A phenylalanine juts from a helix of a Fibrobacterota anti-sigma factor antagonist, one turn along from a glycine and an alanine. This big aromatic ring beside two tiny residues is the landmark of the site that our 83-residue minibinder is modelled to cover.

The target: MNENPEILTIEQIENYPAARLLRFVGDLDSTNAEATSNRILALLNDNVKTLVADFAKLRYINSTGLGALLFVNKKVKEIGGVFKVANGNENVLEIIEIIGADQLLEIYASLEDALRTLN

The starting binder: MTPRERIARALVREAFPDEEYEIDVFITLTPNRLPEEIRKDPGHIVIDYDPEDTIVYVVFVALRRPDGSVGFYVLVVPPSRLN

Co-folded model of the target and the binder:
Amino acid sequence: MNENPEILTIEQIENYPAARLLRFVGDLDSTNAEATSNRILALLNDNVKTLVADFAKLRYINSTGLGALLFVNKKVKEIGGVFKVANGNENVLEIIEIIGADQLLEIYASLEDALRTLN
Amino acid sequence: MTPRERIARALVREAFPDEEYEIDVFITLTPNRLPEEIRKDPGHIVIDYDPEDTIVYVVFVALRRPDGSVGFYVLVVPPSRLN
Repeated sequence: MNENPEILTIEQIENYPAARLLRFVGDLDSTNAEATSNRILALLNDNVKTLVADFAKLRYINSTGLGALLFVNKKVKEIGGVFKVANGNENVLEIIEIIGADQLLEIYASLEDALRTLN
Repeated sequence: MTPRERIARALVREAFPDEEYEIDVFITLTPNRLPEEIRKDPGHIVIDYDPEDTIVYVVFVALRRPDGSVGFYVLVVPPSRLN
């Protein structure tokens, strides 16, 4: 399993300058969890406090990958922001639910649903 | 800090002795049906596992070290250790 610095691409969201779209590709696990969390947290500042994670191309996640997302979620909340997750496939959502991480994350079936909440 | 979070942090100190770090924990309660794939993760630590328990706590751990690195781990903890 190779670490890939392109696991994550970061985009601005039209009409929401305080938000960033995080497109995940491939696997999120112990090999890249720290680097991914560092990249995400580096986005946060007084002007950027809303993060939307798009899992449409995320194929796999394990417990340590989820731990990294929970860590990001906590840091975002600490500055008054919000972290949203969207487009998880059946396997990814099952893992999230089995280990109880869905109790701690805002999860949306589609990116459109998540974006609709960005008032 | 909740009492359960305080106990979880103490368990982390037992699991990772003789290191300097700060700890963030996130605790969930789930049926005791963790897949083998999750239990085999090298960052996954099972404490006093009892297959007869119907529920377990899943403790997600972020260890923040002085050099700026962060390690992510998961402790699976029986109810008797966190209640």

That landmark is the target's Phe71, and its small neighbours are Gly67 and Ala68. The binder lays its strands across their helix, reaching the target's Ile98, Ile99 and Leu104 on one side and Ala33, Glu34 and Ser37 on the other. Near the start of the helix, the target's Tyr60, Asn62 and Ser63 form a polar patch.

All structures and effects here come from computation, not from experiment. Each variant makes one swap in the reference, meaning the best binder so far, beginning with the starting sequence.

The first swap is p.Thr28Ser, and the predicted hold on the target is neither tighter nor looser. On the binder's first strand, Thr28 hydrogen-bonds to the backbone of the target's Ile99 and rests against Gly100 and Leu104. Serine loses the Leu104 contact but keeps the bond, which suggests that the hydroxyl matters more than the methyl group. The reference keeps threonine.

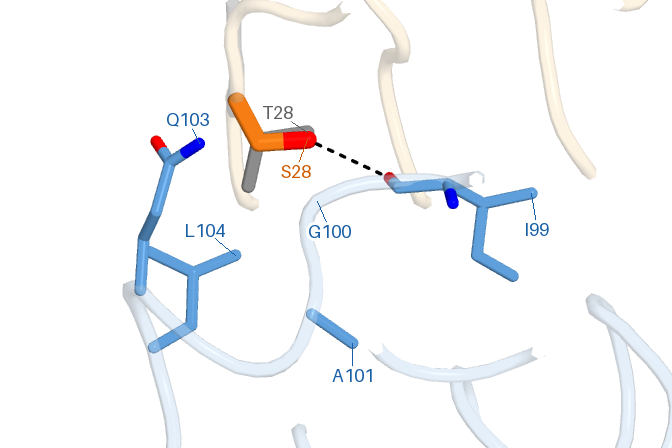
The p.Thr28Ser swap, with the old side chain in gray, the new one in orange, and target residues including Ile99, Gly100 and Leu104 in blue. The close-ups each come from a single predicted structure, whose polar contacts are dashed; the text counts only contacts that most of the models share.

With p.Gly68His, the modelled hold is essentially unchanged. The binder's Gly68, on the fourth strand, only grazes the target's Glu34, and histidine finds no lasting partner. The added ring seems to offer the interface nothing, so glycine stays.

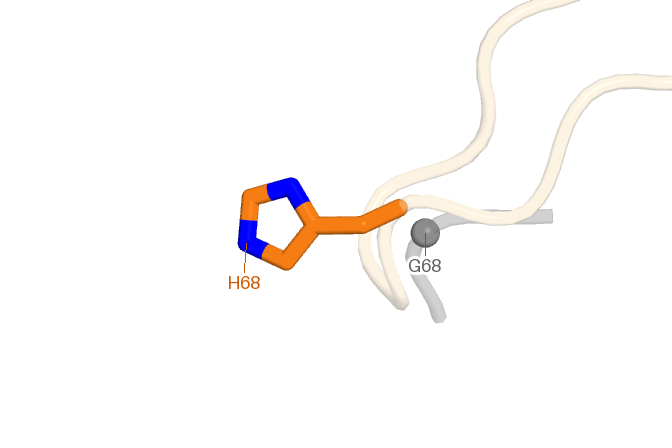
The p.Gly68His swap, with no target residue near enough to draw.

Predicted affinity for the p.Asp41Glu variant goes up. From a binder loop, aspartate hydrogen-bonds to the target's Asn62 and Ser63. Glutamate instead bonds to Tyr60 and lies against Asn62, while the binder's His44 picks up a bond to Ser63. The extra methylene may let the same charge sit more comfortably in this polar patch. This variant becomes the reference.

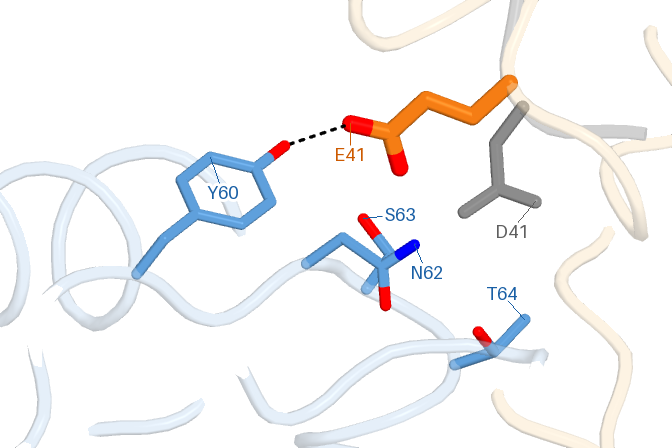
The p.Asp41Glu swap beside the target's Tyr60, Asn62, Ser63 and Thr64.

The expected consequence of p.Glu41Arg is weakened binding. Arginine still hydrogen-bonds to the target's Tyr60, but no longer lies against Asn62. Reaching Tyr60 is apparently not enough, and either the greater length or the reversed charge could be to blame.

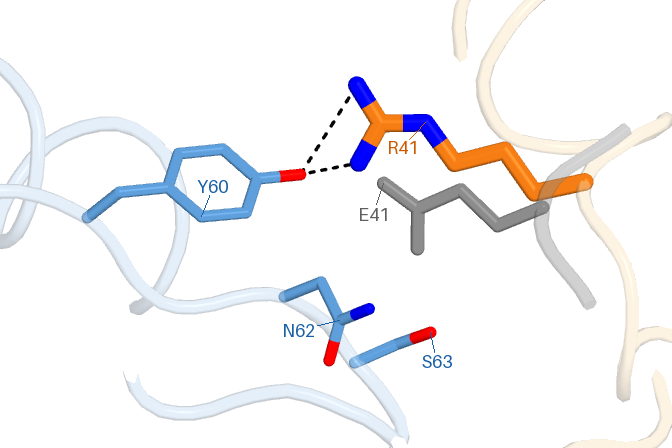
The p.Glu41Arg swap beside the target's Tyr60, Asn62 and Ser63.

For p.Glu41Phe, the affinity prediction points down. The ring leans on the target's Ser63 but cannot replace glutamate's hydrogen bond to Tyr60, and the binder's His44 loses its bond to Ser63 as well. This patch seems to suit a flexible acid with enough reach, and Glu41 stays.

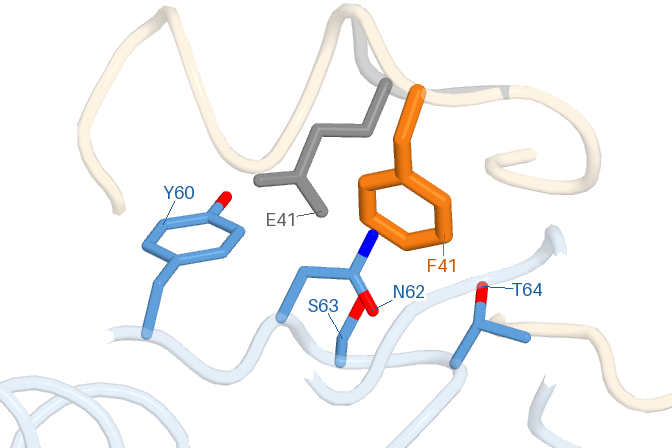
The p.Glu41Phe swap with the target's Tyr60, Asn62, Ser63 and Thr64.

Given p.Phe72Asp, computed binding drops sharply. From the binder's fourth strand, Phe72 settles over the target's Gly67 and Ala68, flanked by Phe71 and by Ala33, Glu34 and Ser37. Aspartate hydrogen-bonds to Ser37 and touches Ala68, but gives up the rest. It probably leaves a hollow unfilled while placing a charge against a largely nonpolar floor.

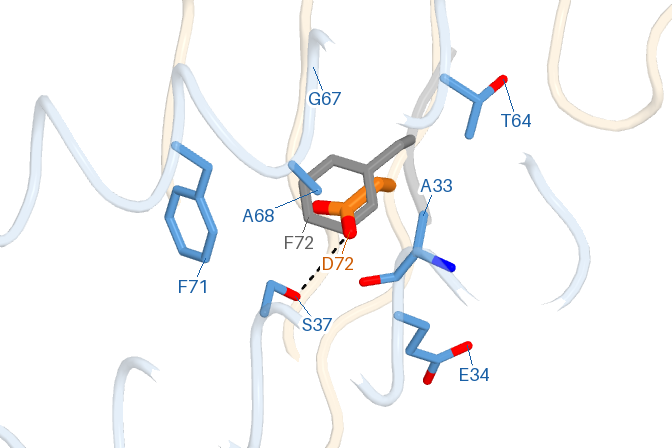
The p.Phe72Asp swap among the target's Ser37, Gly67, Ala68 and Phe71.

Swap in p.Phe72Arg, and the predicted hold is far looser. Arginine forms a salt bridge with the target's Glu34, hydrogen-bonds to Asn38 and still touches Phe71, but leaves Gly67 and Ala68. The whole binder shifts, and its Asp24 loses a salt bridge to the target's Lys74. New polar contacts at the rim seem a poor trade for a ring in the hollow.

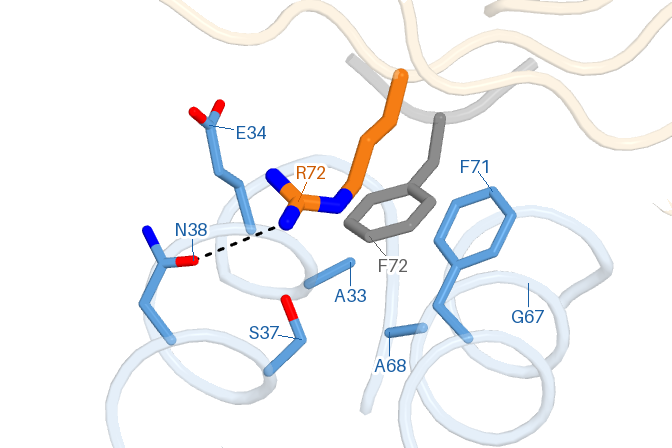
The p.Phe72Arg swap with target residues including Glu34, Asn38 and Phe71.

With p.Phe60Ile, the modelled hold loosens greatly. The binder's Phe60, on the third strand, presses against the target's Gly67, Leu70 and Ile99. Isoleucine keeps Leu70 and Ile99 but falls short of Gly67. Glycine leaves the helix backbone exposed, and a flat ring can plausibly cover it in a way that a shorter, branched side chain cannot.

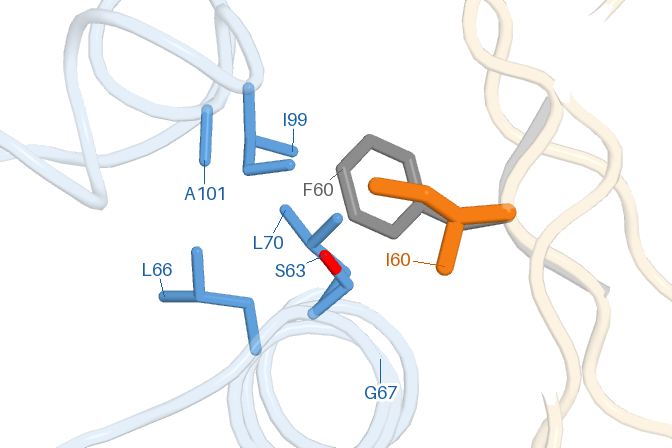
The p.Phe60Ile swap facing the target's Gly67, Leu70 and Ile99.

Predicted affinity for the p.Phe72Ile variant goes down steeply. Isoleucine still covers the target's Gly67 and Ala68 and adds Thr64, but loses Ala33, Glu34, Ser37 and Phe71. Being hydrophobic does not appear to suffice here: the side chain probably has to span the gap between the two target helices.

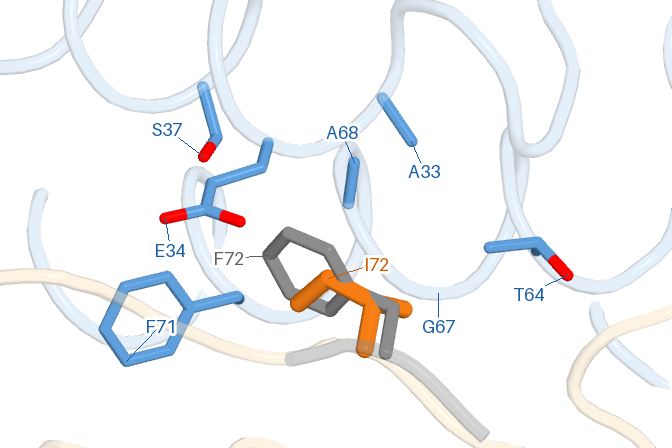
The p.Phe72Ile swap near the target's Thr64, Gly67, Ala68 and Phe71.

The computed consequence of p.Val70Tyr is weaker binding. At this fourth-strand position, both residues touch the target's Phe71 and hydrogen-bond through their backbone to Glu34. The binder's Asp24 does lose touch with Phe71, which could reflect crowding by the larger ring, but the contacts give no clear explanation.

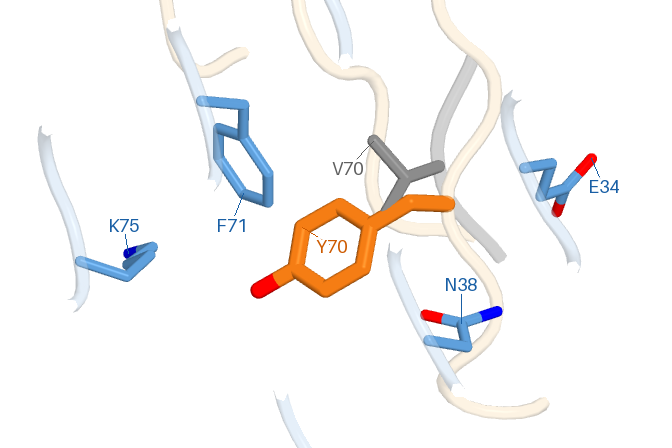
The p.Val70Tyr swap with the target's Glu34, Asn38, Phe71 and Lys75.

For p.Phe72Trp, the affinity forecast is sharply down. Tryptophan keeps much of phenylalanine's footprint and adds the target's Thr64, but loses Glu34 and Ser37. The binder's Val70 also comes away from the target's Phe71. The double ring may be too large to seat in the same way, so even another aromatic is a poor substitute. Phe72 stays.

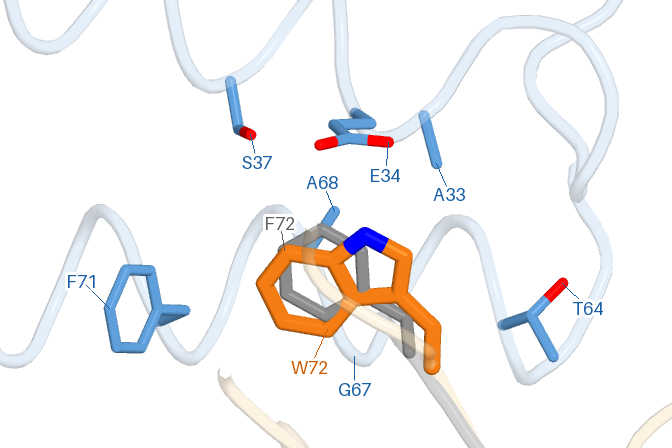
The p.Phe72Trp swap among the target's Ala33, Thr64, Gly67, Ala68 and Phe71.

Given p.Phe60Tyr, predicted binding drops. The ring still meets the target's Gly67, Leu70 and Ile99, and also lies against Ser63. Nearby, the binder's Glu41 turns from the target's Tyr60 to Ser63. Keeping the ring may be why this costs less than isoleucine, while the hydroxyl is perhaps awkward to bury. The reference keeps Phe60.

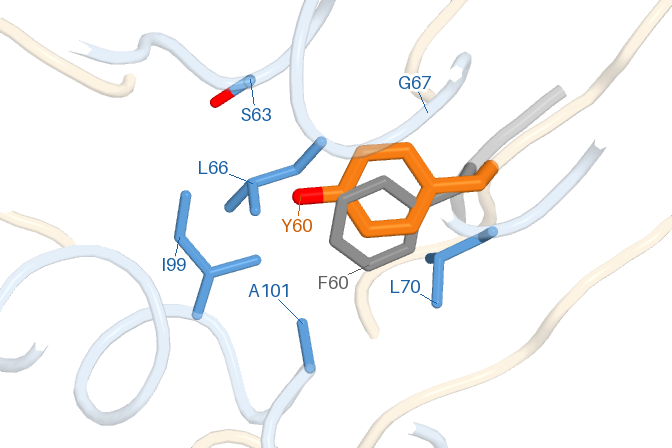
The p.Phe60Tyr swap facing the target's Ser63, Gly67, Leu70 and Ile99.

Make the swap p.Val46Leu, and the predicted hold is tighter. On the binder's second strand, neither residue keeps up any contact with the target, and the binder's Leu34 actually loses touch with the target's Ile98. The contacts do not explain the gain, though leucine might improve packing within the binder. Leu46 joins Glu41 in the reference.

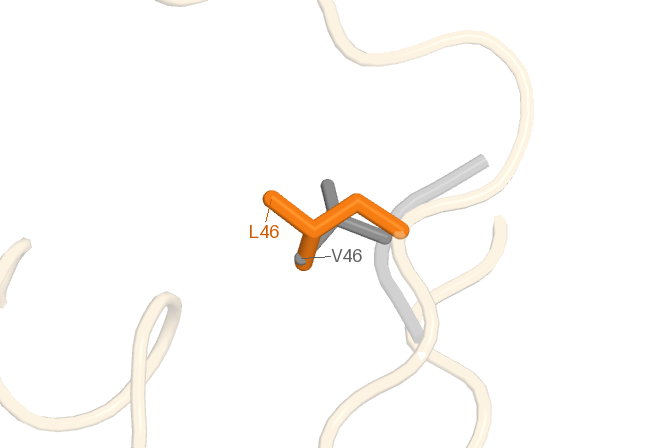
The p.Val46Leu swap, with no target residue close enough to show.

With p.Ile27Val, the computed hold loosens a great deal. Isoleucine on the first strand only brushes the target's Leu104, whereas valine rests against it. Next door, however, the binder's Thr28 loses its hydrogen bond to the target's Ile99 backbone and its contact with Gly100. Ile27 may serve mainly to position the strand, and it is retained.

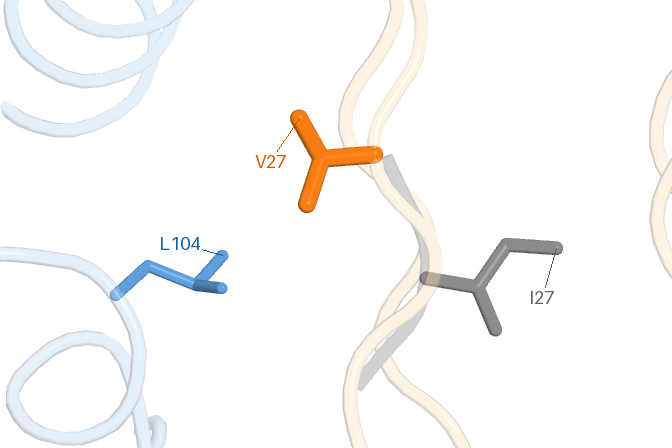
The p.Ile27Val swap near the target's Leu104, with the old binder laid onto the new pose.

Predicted affinity for the p.Thr28Tyr variant goes down. Tyrosine loses threonine's bond to the target's Ile99 backbone and makes no stable contact of its own. The binder's Phe26 also lifts off the target's Leu70 and Phe71. Since serine is tolerated, the likely requirement is a hydroxyl held close to the strand, and tyrosine carries its own too far out.

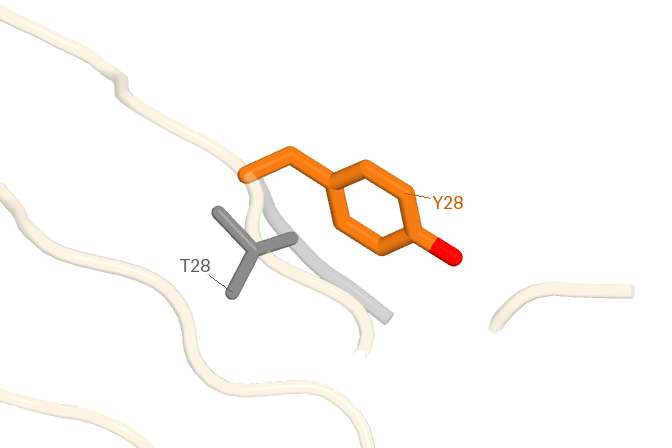
The p.Thr28Tyr swap, with the old binder overlaid on the new pose and no target residue near enough to draw.

The modelled consequence of p.Pro31Met is much weaker binding. Proline, on the first strand, skims the target's Glu97, Ile98 and Gly100, while methionine settles against nothing on the target. Again the binder's Thr28 loses its bond to the Ile99 backbone. Proline restricts backbone rotation, so it may keep this stretch in a shape that fits.

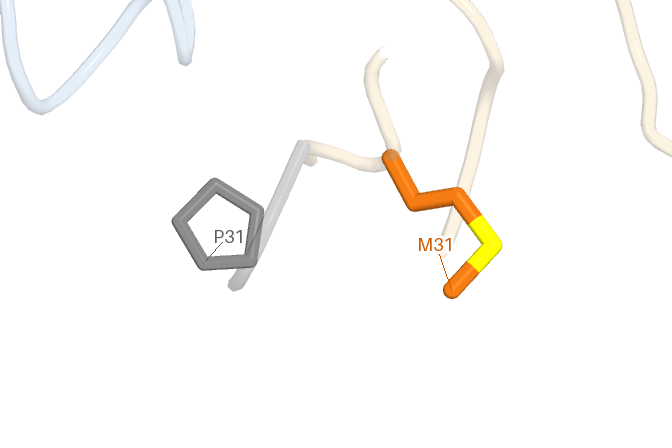
The p.Pro31Met swap, with the old binder superposed on the new pose and no target residue within drawing range.

For p.His44Val, the affinity prediction points up. Histidine on the second strand touches and hydrogen-bonds to the target's Ser63, which valine hardly reaches, and the binder's Phe60 loses contact with Ser63 too. Those losses do not account for an improvement. One possibility is that valine, whose branched side chain favors strands, steadies the sheet. Val44 is carried into the reference.

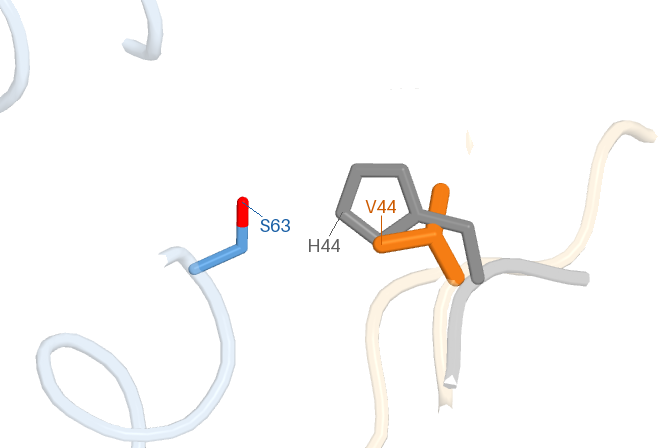
The p.His44Val swap beside the target's Ser63.

Given p.Val70Thr, expected binding stays about level. Threonine keeps the backbone hydrogen bond to the target's Glu34 but gives up valine's contact with Phe71. Set beside the tyrosine result, this suggests that compact size matters more here than touching the target's ring. The reference keeps valine.

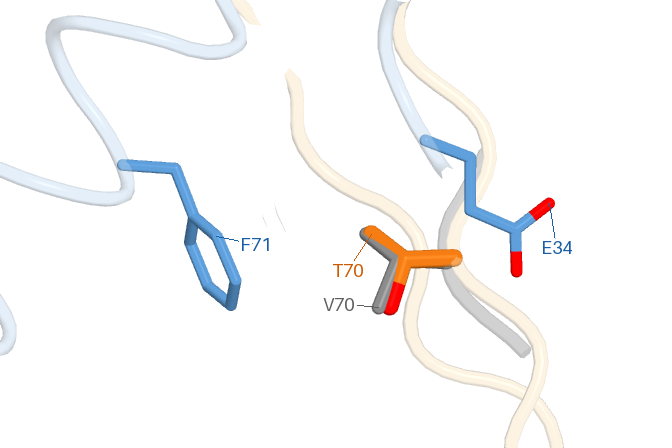
The p.Val70Thr swap with the target's Glu34 and Phe71.

The best design of the series is p.Asp41Glu+p.His44Val+p.Val46Leu. It is predicted to bind far better than the start, and its interface is modelled with confidence.

Its sequence: MTPRERIARALVREAFPDEEYEIDVFITLTPNRLPEEIRKEPGVILIDYDPEDTIVYVVFVALRRPDGSVGFYVLVVPPSRLN

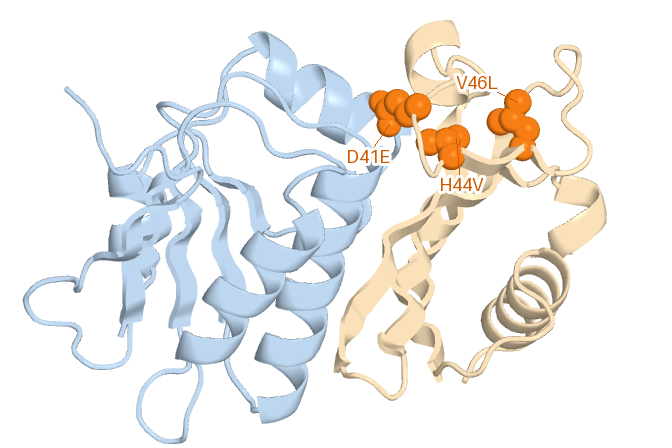
The whole final complex, with the target in pale blue, the binder in pale orange, and the side chains of p.Asp41Glu+p.His44Val+p.Val46Leu as orange spheres.

So what does this target want? Above all, the predictions favor phenylalanine at binder positions 60 and 72, covering the low surface around the target's Gly67 and reaching toward Ile99 and Ala33 respectively. Around the target's Phe71, the best design keeps Phe26, Ala62, Arg64 and Asp24, which also pairs with the target's Lys74, though none of these is tested by a swap.

At the edges, the predictions favor glutamate at binder position 41, facing the polar patch. Its exact partner varies, and in the final model it bonds to the target's Ser63 rather than Tyr60. Binder position 28 suits a short hydroxyl side chain that can reach the target's Ile99 backbone, and position 70 a compact valine or threonine. The binder's Ile27, Pro31, Val44 and Leu46 are favored despite little or no direct contact, perhaps because they shape the binder itself.

On the same predictions, the things to avoid in the binder are charged, smaller or larger replacements for Phe72, isoleucine or tyrosine for Phe60, arginine or phenylalanine at 41, bulky rings at 28 and 70, and swaps along the first strand that pull Thr28 off the target's backbone.